Client: The target is a putative Se/S carrier protein-like domain-containing protein from Bacillota. Where does my antibody Fv sit on it?

Target sequence: MLSCVITFPSVYHAFRAKKILRENGILAELIPVPRELSASCEGLAAQVAEHEVDRAVEVLGAKGIAMLQKGVKLIQAY

Starting design: VH: DVKLQESGGGLVQPGGSLKLSCAASGFTFSKYEMSWVRQTPEKRLEWVAYIAADGGETYYPDTVKGRFTISRDNAKNTLYLQMNSLKEDTAMYYCARFDFISYSSNSKDVWGAGTTVTVSS VL: DIQMTQSPSSLSASLGGKVTITCKASQDLYKVVAWYQHKPGKGPRLLIHYASRLQPGIPSRFSGSGSGRDYSFSISNLEPEDIATYYCLQFGESATFGGGTKLEIK

Folding the sequences together gives this model.
């Protein structure tokens, strides 16, 4: 299941990232940034499968998408 | 006080060019992504350009891509919109800081009062 | 592109009353929806962000709710200053505003 997250500097980056990952065959869901990763309790992270997270980061990087945290494993997968 | 003030609007012929400016004050301009938004004569609001805080990324809708260029000078706290090949672009143009894009829950959006661009033959 | 369908396009209500405006998106917006008030001669004013979070300084008679593709915005205890056009906004691949709702108070 989806168990790793990628975080972004803005909402715009998160939405664009989901589109790019889908176009590259990588399943991603946008979730609220987990509290341990964001002081503001707002924002979106892309949740991806652990086995795809390295590829997801590579694809987003090649497209110039800024990322903050590049594949943090969730303690509780939802 | 946090303020945005647009200037540079006016009457222009189809195919012409115009450059808008937006002066920012009261906040650290270089920390914020910026946008231009226009209100058409039909009273629709349309986003027309986005620029990242450091100027490294820009994005445009297809309706203006290739004709409009957003830029910023962080040393002068100024945002710009170069508009070329003008056609159905008559609108009130607003400079905007969208705080929810930056994930700030307690910050305010900032908008100017707008500057009018009229494309008339 | 994400489509935003805002309803109604106009409405009229009495002082002290309540109105509700809706926006429906073509895809899940994950609550990243803002509501704006726009009066002639001024820039748009952000009222609500993240579907339901009231901006500082905005009266509590304004409210928002929703999730997924369906979002709503309400004004209770209508006052004369509420005469304006209201817009929802989503921010996906590109920002998209709803078509607007012109509010009149009779």
């Amino acid at each position: 299941m989806l168990s790793c997250v990628i975080t972004f500097p803005s909402v715009y980056h998160a939405f664009r990232a989901k589109k790019i990952l889908r176009e590259n065959g990588i399943l991603a869901e946008l979730i609220p940034v987990p509290r341990e990763l964001s002081a503001s309790c707002e924002g979106l992270a892309a949740q991806v499968a652990e086995h795809e997270v390295d590829r997801a980061v590579e694809v987003l990087g090649a497209k110039g998408i800024a990322m903050l945290q590049k594949g943090v494993k969730l303690i509780q997968a939802y | 006080d946090v303020k945005l003030q647009e200037s540079g609007g006016g009457l222009v012929q189809p195919g012409g060019s115009l450059k808008l400016s937006c002066a920012a004050s009261g906040f650290t301009f270089s920390k914020y992504e910026m946008s231009w938004v226009r209100q058409t004569p039909e009273k629709r609001l349309e986003w027309v350009a986005y620029i990242a805080a450091d100027g490294g990324e820009t994005y445009y809708p297809d309706t203006v891509k290739g004709r409009f260029t957003i830029s910023r000078d962080n040393a002068k706290n100024t945002l710009y919109l170069q508009m070329n090949s003008l056609k159905e672009d008559t609108a009130m143009y607003y400079c905007a800081r969208f705080d929810f894009i930056s994930y700030s829950s307690n910050s305010k959006d900032v908008w100017g009062a707008g500057t009018t661009v009229t494309v008339s033959s | 592109d994400i489509q935003m369908t805002q309803s109604p396009s106009s409405l009229s209500a009495s002082l002290g009353g309540k109105v509700t405006i809706t926006c429906k998106a073509s895809q899940d917006l994950y609550k990243v929806v803002a509501w704006y008030q726009h009066k002639p001669g001024k820039g748009p004013r952000l009222l609500i962000h993240y579907a339901s979070r009231l901006q500082p300084g905005i009266p509590s008679r304004f409210s928002g709710s929703g999730s997924g593709r369906d979002y709503s915005f309400s004004i209770s205890n209508l006052e004369p200053e509420d005469i304006a056009t209201y817009y929802c906004l989503q921010f996906g691949e590109s920002a998209t505003f709803g078509g607007g709702t012109k509010l009149e108070i009779k």

Consultant: On a helix and its neighbouring loops and strands. Light-chain Tyr30 and Val32 cover target Phe15 and Leu44, while the heavy-chain CDR-H3 loop reaches target Ser10, Val11 and Glu42. Numbering is sequential along each chain. All structures and outcomes here are computed predictions, not laboratory measurements.

Client: Would you expect heavy-chain Ile101Met + light-chain Glu93Leu to destabilise the complex?

Consultant: Yes, severe destabilisation is predicted. Heavy-chain Ile101 rests against target Ser10, and light-chain Glu93 forms a salt bridge with target Lys19. Leucine cannot keep that charge pair, but the variant has no reliable pose to show which change matters. The starting design stays.

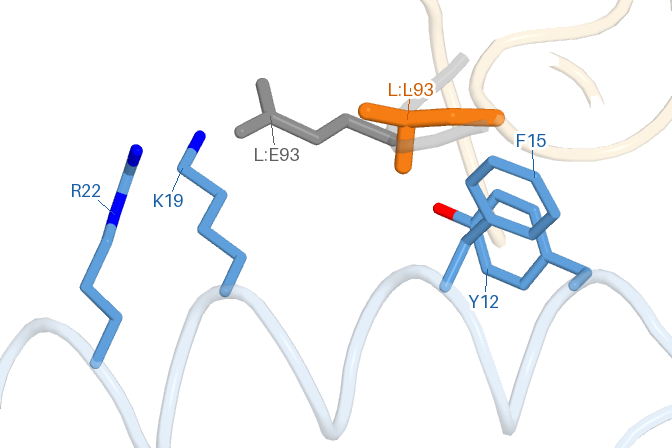
Light-chain Glu93Leu near target Phe15 and Lys19, with the old side chain gray, the new one orange and target residues blue. Dashes in these pictures mark polar contacts in a single prediction; the text follows the consensus of the predictions, so the two can differ.

Client: Does heavy-chain Tyr50Ile + Ser105Met with light-chain Leu29Ile + Val32Pro outperform the starting design?

Consultant: No, it is predicted to underperform badly. Light-chain Val32 nestles against target Val11, Phe15 and Leu44, and the heavy-chain Ser105 backbone hydrogen-bonds to target Glu42. The other positions make little contact. Proline might distort CDR-L1, though the new arrangement is too uncertain to tell.

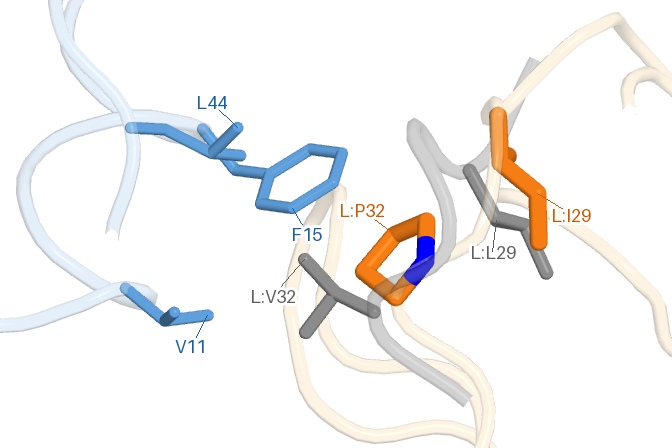
Light-chain Val32Pro + Leu29Ile, laid onto the earlier pose beside target Val11, Phe15 and Leu44.

Client: What would you anticipate from heavy-chain Phe100Arg + Ile101Met + Tyr103Ile with light-chain Lys31Arg?

Consultant: An improvement in predicted binding, making this the best design so far. Heavy-chain Tyr103 hydrogen-bonds to the backbone of target Ser10 and Val11; isoleucine instead meets nonpolar target Pro32 and Leu44 and bonds backbone to backbone with Glu42. Heavy-chain Met101 keeps the target Ser10 contact, while heavy-chain Arg100 and light-chain Arg31 touch little or nothing.

Elsewhere, light-chain Tyr30 gains a hydrogen bond to target Lys18, light-chain Tyr30 and Val32 leave target Leu44, and heavy-chain Glu57 loses its bond to target His13. The interface seems to resettle, and all four changes carry forward without individual credit.

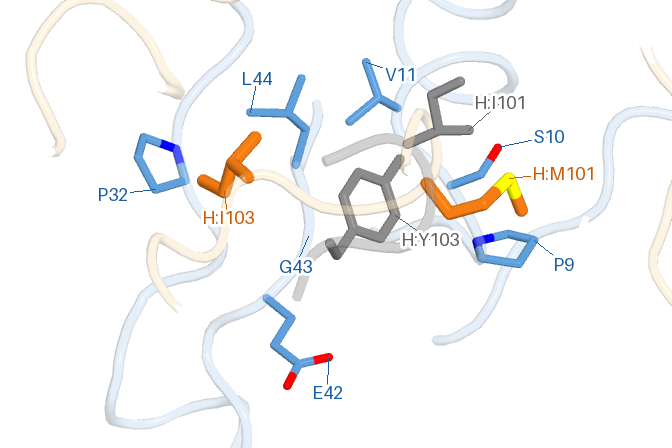
Heavy-chain Tyr103Ile + Ile101Met near target Ser10, Pro32, Glu42 and Leu44, with the old binder laid onto the new pose.

Client: Does heavy-chain Arg100Ile with light-chain Tyr30Leu + Glu93Asp leave affinity intact?

Consultant: No, predicted affinity drops sharply, and no dependable pose emerges. Light-chain Tyr30 hydrogen-bonds to target Lys18 and Glu29 and lies against Leu30. Leucine lacks its ring and hydroxyl, and a shorter light-chain Asp93 may miss the salt bridge to target Lys19.

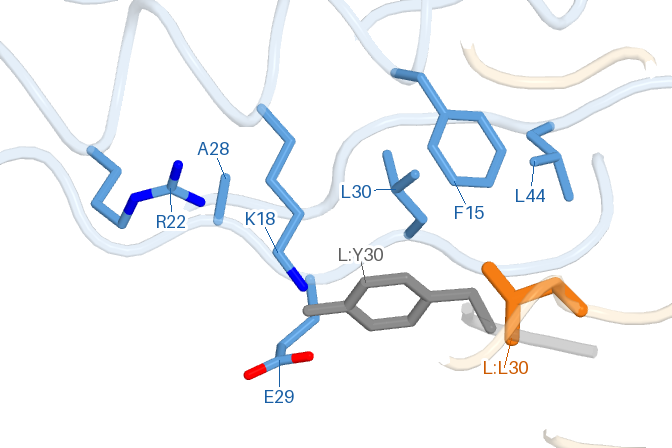
Light-chain Tyr30Leu beside target Lys18, Glu29 and Leu30.

Client: With light-chain Tyr30Gly + Tyr50Phe, would the complex be more or less stable?

Consultant: Much less stable, by prediction. Light-chain Tyr50 only grazes target Pro32 and Leu44, whereas glycine removes the whole side chain facing target Lys18 and Glu29. That loss seems the likelier cause, though it is not isolated.

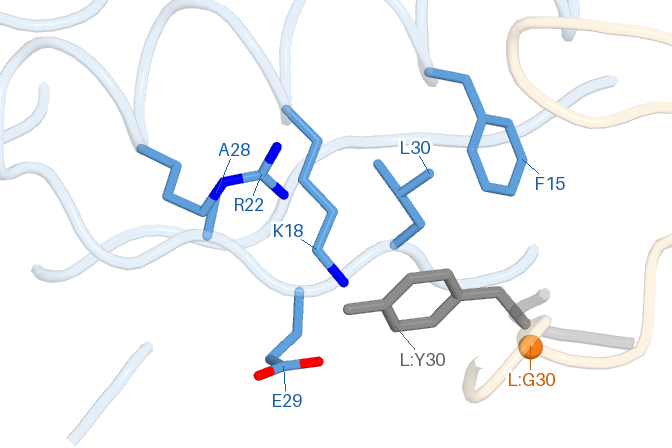
Light-chain Tyr30Gly beside target Phe15, Lys18 and Glu29.

Client: Weaker or stronger: heavy-chain Ser102Tyr with light-chain Leu29Glu + Val32Thr + Phe91Trp?

Consultant: Far weaker in the prediction. Heavy-chain Ser102 hydrogen-bonds to the target Glu42 backbone, where tyrosine may not fit. The light-chain changes add charge, polarity and bulk near hydrophobic target Val11 and Phe15. Without a settled pose, these effects cannot be separated.

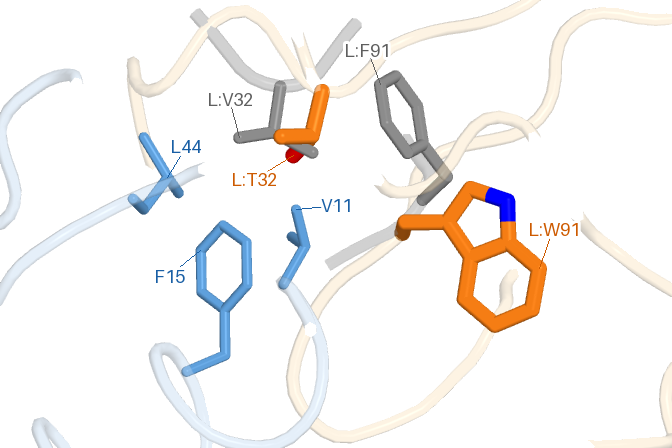
Light-chain Val32Thr + Phe91Trp near target Val11, Phe15 and Leu44.

Client: Would you expect heavy-chain Ile103Thr + light-chain Glu93Asp to destabilise the complex?

Consultant: No, predicted stability stays about the same. Heavy-chain Thr103 trades isoleucine's contacts with target Pro32, Glu42 and Leu44 for packing and a hydrogen bond at the Gly43 backbone. Light-chain Asp93 loses the salt bridge to target Lys19 and only brushes Phe15. Either the new contacts compensate or the old ones are dispensable. Neither change is kept.

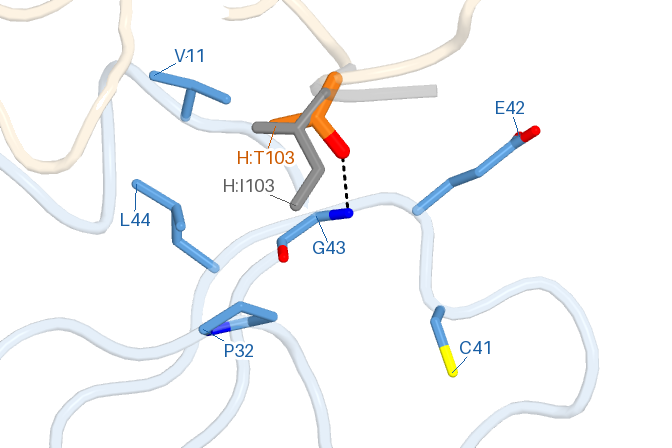
Heavy-chain Ile103Thr among target Pro32, Glu42, Gly43 and Leu44.

Client: Does heavy-chain Met101Leu + Ser102Phe with light-chain Phe91Leu + Gly92Asp outperform the best design so far?

Consultant: No, it is predicted to fall far short, with no clear placement. Phenylalanine lacks serine's hydroxyl for bonding to target Glu42. Light-chain Gly92 skims target Val11, Tyr12 and Phe15, so aspartate there might bury an unpaired charge.

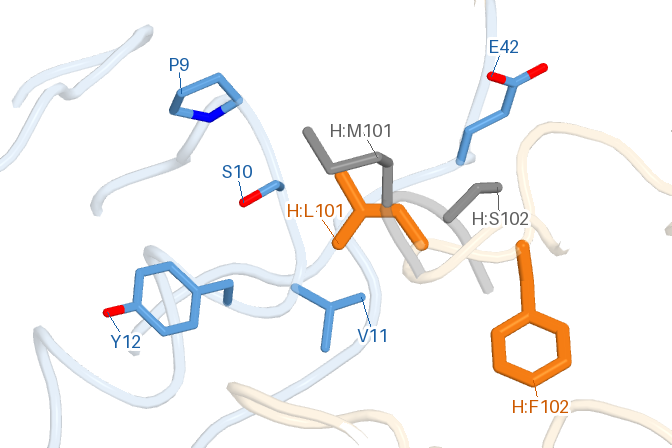
Heavy-chain Met101Leu + Ser102Phe, laid onto the earlier pose near target Ser10 and Glu42.

Client: What outcome would you anticipate for heavy-chain Met101Phe + Ser102Gly with light-chain Val32Ile + Gly92Thr?

Consultant: A steep decline in predicted binding. Both light-chain changes add bulk beside target Val11 and Phe15, while the heavy chain puts a ring by target Ser10 and loses a hydroxyl by Glu42. Crowding or a looser CDR-H3 is plausible, but no trustworthy structure confirms either.

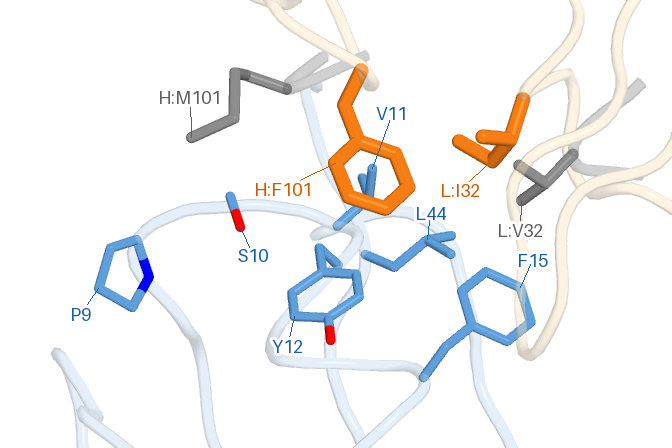
Heavy-chain Met101Phe + light-chain Val32Ile near target Ser10, Val11 and Phe15.

Client: Does light-chain Leu29Ala + Gly92Asn leave affinity intact?

Consultant: No, computed affinity falls a long way. Both original residues touch the target helix only lightly, so contacts alone do not explain this. Glycine permits backbone angles that most residues resist, and leucine may support CDR-L1, so loop shape could be involved.

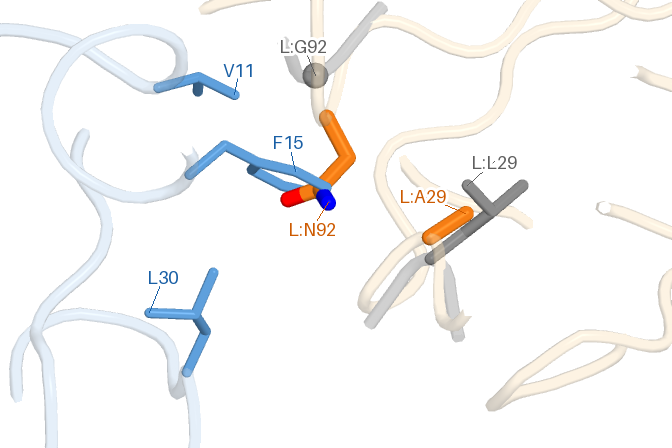
Light-chain Gly92Asn + Leu29Ala, laid onto the earlier pose near target Val11 and Phe15.

Client: If light-chain Val32Leu + Gly92Pro went in, would the complex be more or less stable?

Consultant: It is predicted to be far less stable. Light-chain Val32 fits against target Val11 and Phe15; leucine is also hydrophobic, but longer and differently branched. Proline restricts the CDR-L3 backbone beside the same patch. Either could spoil the fit.

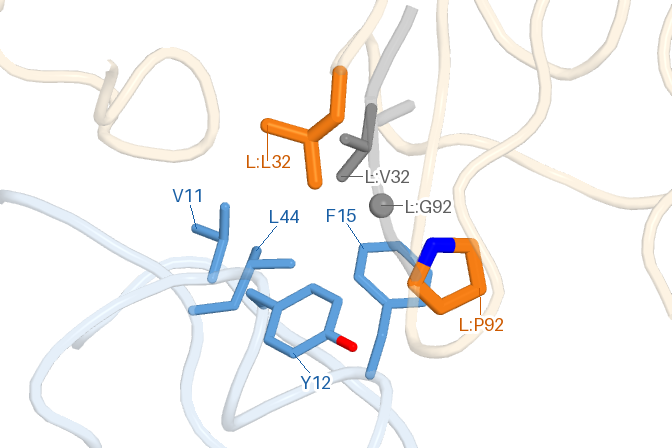
Light-chain Val32Leu + Gly92Pro beside target Val11, Tyr12 and Phe15.

Client: Weaker or stronger: heavy-chain Ser102Thr with light-chain Tyr50Asp + Gly92Ser?

Consultant: Much weaker, as modelled, with the pose unresolved. Threonine keeps a hydroxyl near target Glu42 but adds a branch, aspartate brings charge toward target Pro32 and Leu44, and even serine might crowd the target helix. Any of them could contribute.

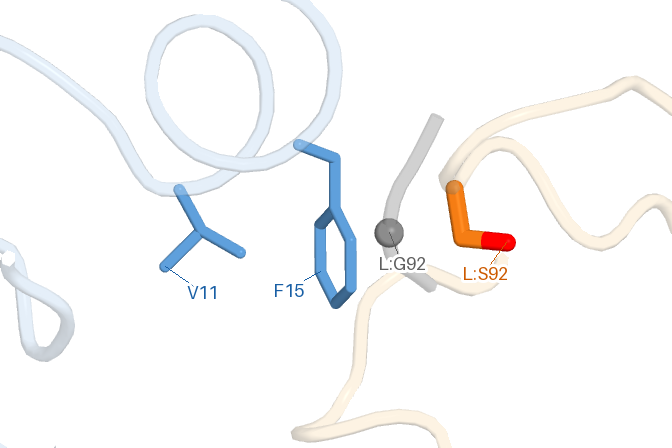
Light-chain Gly92Ser beside target Val11 and Phe15.

Client: Would heavy-chain Arg100Tyr with light-chain Tyr30Ile + Phe91Pro + Glu93Asp destabilise the complex?

Consultant: Yes, a large loss of stability is expected. Isoleucine cannot reproduce tyrosine's side-chain hydrogen bonding near target Lys18 and Glu29, and proline may reshape CDR-L3 by target Val11. Light-chain Glu93Asp is less suspect, since it is tolerated alongside heavy-chain Ile103Thr.

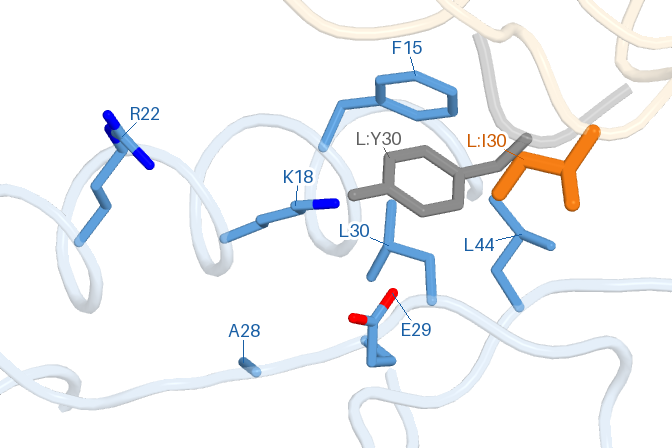
Light-chain Tyr30Ile near target Lys18, Glu29 and Leu30.

Client: Does heavy-chain Ala53Ser + light-chain Leu29Met outperform the best design so far?

Consultant: Yes, it is predicted to bind better. Light-chain Leu29 hardly reaches target Phe15, whereas the longer, flexible methionine settles against the ring, although light-chain Glu93 loses its packing there. Heavy-chain position 53 makes no lasting contact either way, so methionine is the likelier contributor. Both changes carry forward.

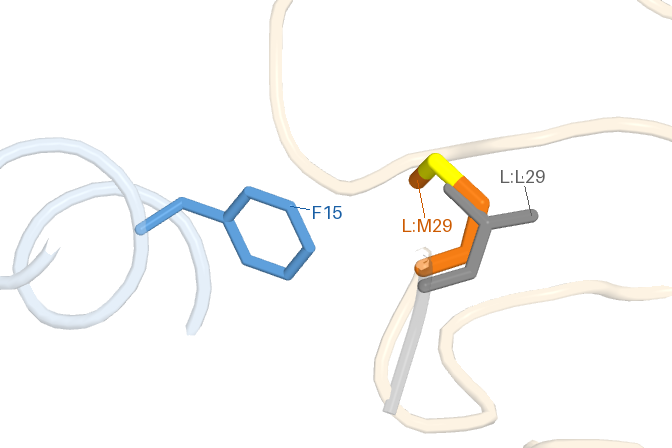
Light-chain Leu29Met beside target Phe15.

Client: What would you anticipate from light-chain Phe91Trp + Glu93Leu + Ser94Glu?

Consultant: An improvement in predicted binding, so all three join the best design so far. Tryptophan turns a glancing contact with target Val11 into packing. Light-chain Glu93 by now only brushes target Lys19, while leucine lies against target Phe15 and Arg16. Light-chain Glu94 hydrogen-bonds to target Tyr12, where serine has no steady partner, and light-chain Tyr30 gains contact with target Phe15.

Fuller coverage of the helix may explain the gain. Light-chain Phe91Trp and Glu93Leu each appear in an earlier, much poorer variant, so a losing combination does not condemn every member.

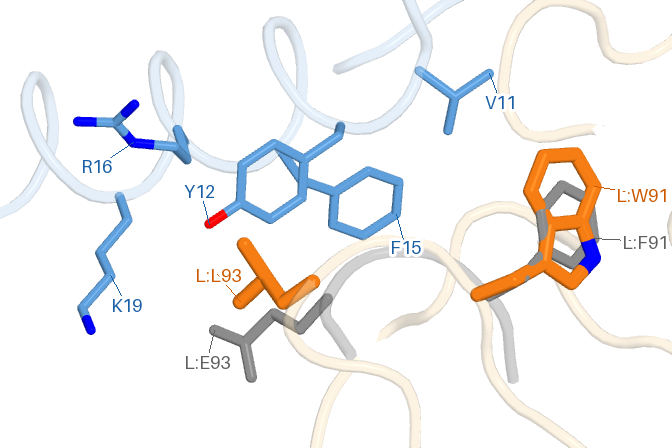
Light-chain Glu93Leu + Phe91Trp near target Val11, Phe15 and Arg16.

Client: Does heavy-chain Arg100Phe with light-chain Met29Leu + Leu93Glu leave affinity intact?

Consultant: No, predicted affinity drops greatly with these starting residues restored. Heavy-chain Arg100 now leans on target Tyr12 and shares a backbone hydrogen bond with Val11; phenylalanine merely grazes them. Both light-chain positions lose their packing against target Phe15. Heavy-chain Tyr59 also loses its bond to target Arg16, and heavy-chain Ser102 its packing against target Glu42. The salt bridge to target Lys19 returns but apparently cannot compensate.

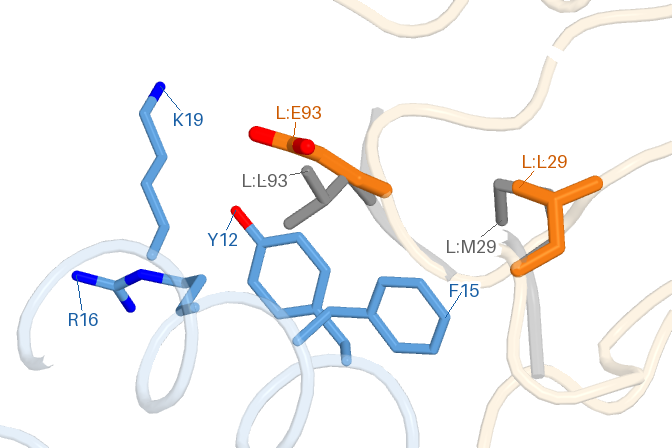
Light-chain Leu93Glu + Met29Leu near target Phe15, Arg16 and Lys19.

Client: With heavy-chain Tyr59His + Ser104Thr and light-chain Tyr50Phe + Gly92Leu, would the complex be more or less stable?

Consultant: Far less stable, by prediction, with no convincing pose. Heavy-chain Tyr59 touches target Tyr12 and hydrogen-bonds to Arg16, which the shorter histidine may not reach. Heavy-chain Ser104 lies against target Glu42, where threonine adds bulk. Light-chain Gly92 is also replaced again, so the cause remains open.

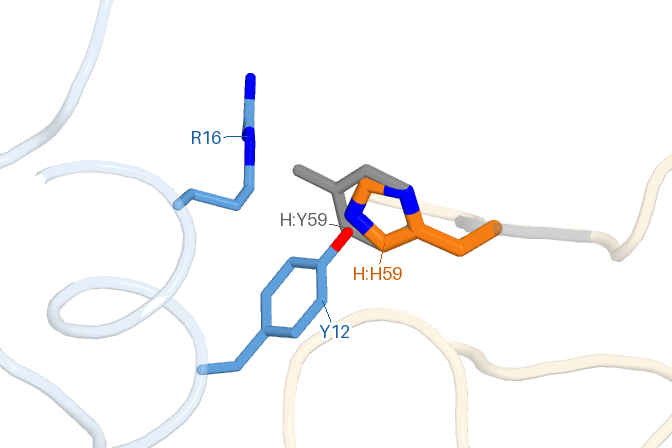
Heavy-chain Tyr59His, laid onto the earlier pose beside target Tyr12 and Arg16.

Client: Which design comes out best overall?

Consultant: The one carrying heavy-chain Ala53Ser + Phe100Arg + Ile101Met + Tyr103Ile and light-chain Leu29Met + Lys31Arg + Phe91Trp + Glu93Leu + Ser94Glu. It is predicted to bind far better than the start, with moderate confidence in its interface.

Final design: VH: DVKLQESGGGLVQPGGSLKLSCAASGFTFSKYEMSWVRQTPEKRLEWVAYIASDGGETYYPDTVKGRFTISRDNAKNTLYLQMNSLKEDTAMYYCARFDRMSISSNSKDVWGAGTTVTVSS VL: DIQMTQSPSSLSASLGGKVTITCKASQDMYRVVAWYQHKPGKGPRLLIHYASRLQPGIPSRFSGSGSGRDYSFSISNLEPEDIATYYCLQWGLEATFGGGTKLEIK

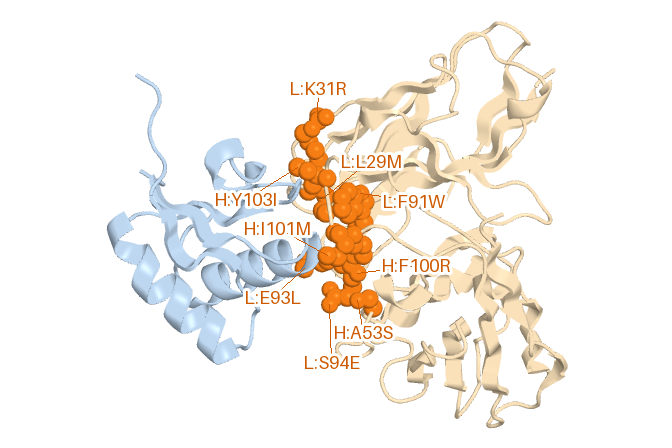
The whole final complex, with the target pale blue, the binder pale orange and side chains that differ from the start as orange spheres.

Client: So what does this target want from a binder?

Consultant: The predictions favor hydrophobic cover over target Val11 and Phe15, supplied by light-chain Met29, Val32, Trp91 and Leu93. Hydrogen bonds surround that patch: light-chain Tyr30 to target Lys18 and Glu29, light-chain Glu94 to target Tyr12, and heavy-chain Tyr59 to target Arg16.

In the heavy chain, they favor Arg100 and Met101 along target Ser10 to Tyr12, small serines at 102 and 104 beside target Glu42, and a compact, branched residue at 103, where isoleucine reaches target Pro32 and Leu44 and threonine appears tolerable.

They argue against trading helix packing for the target Lys19 salt bridge, and against replacing light-chain Tyr30, Val32 or Gly92, or heavy-chain Ser102. Every variant altering one of those four fares far worse, though always alongside other changes, so the safest choice is to keep their size and chemistry.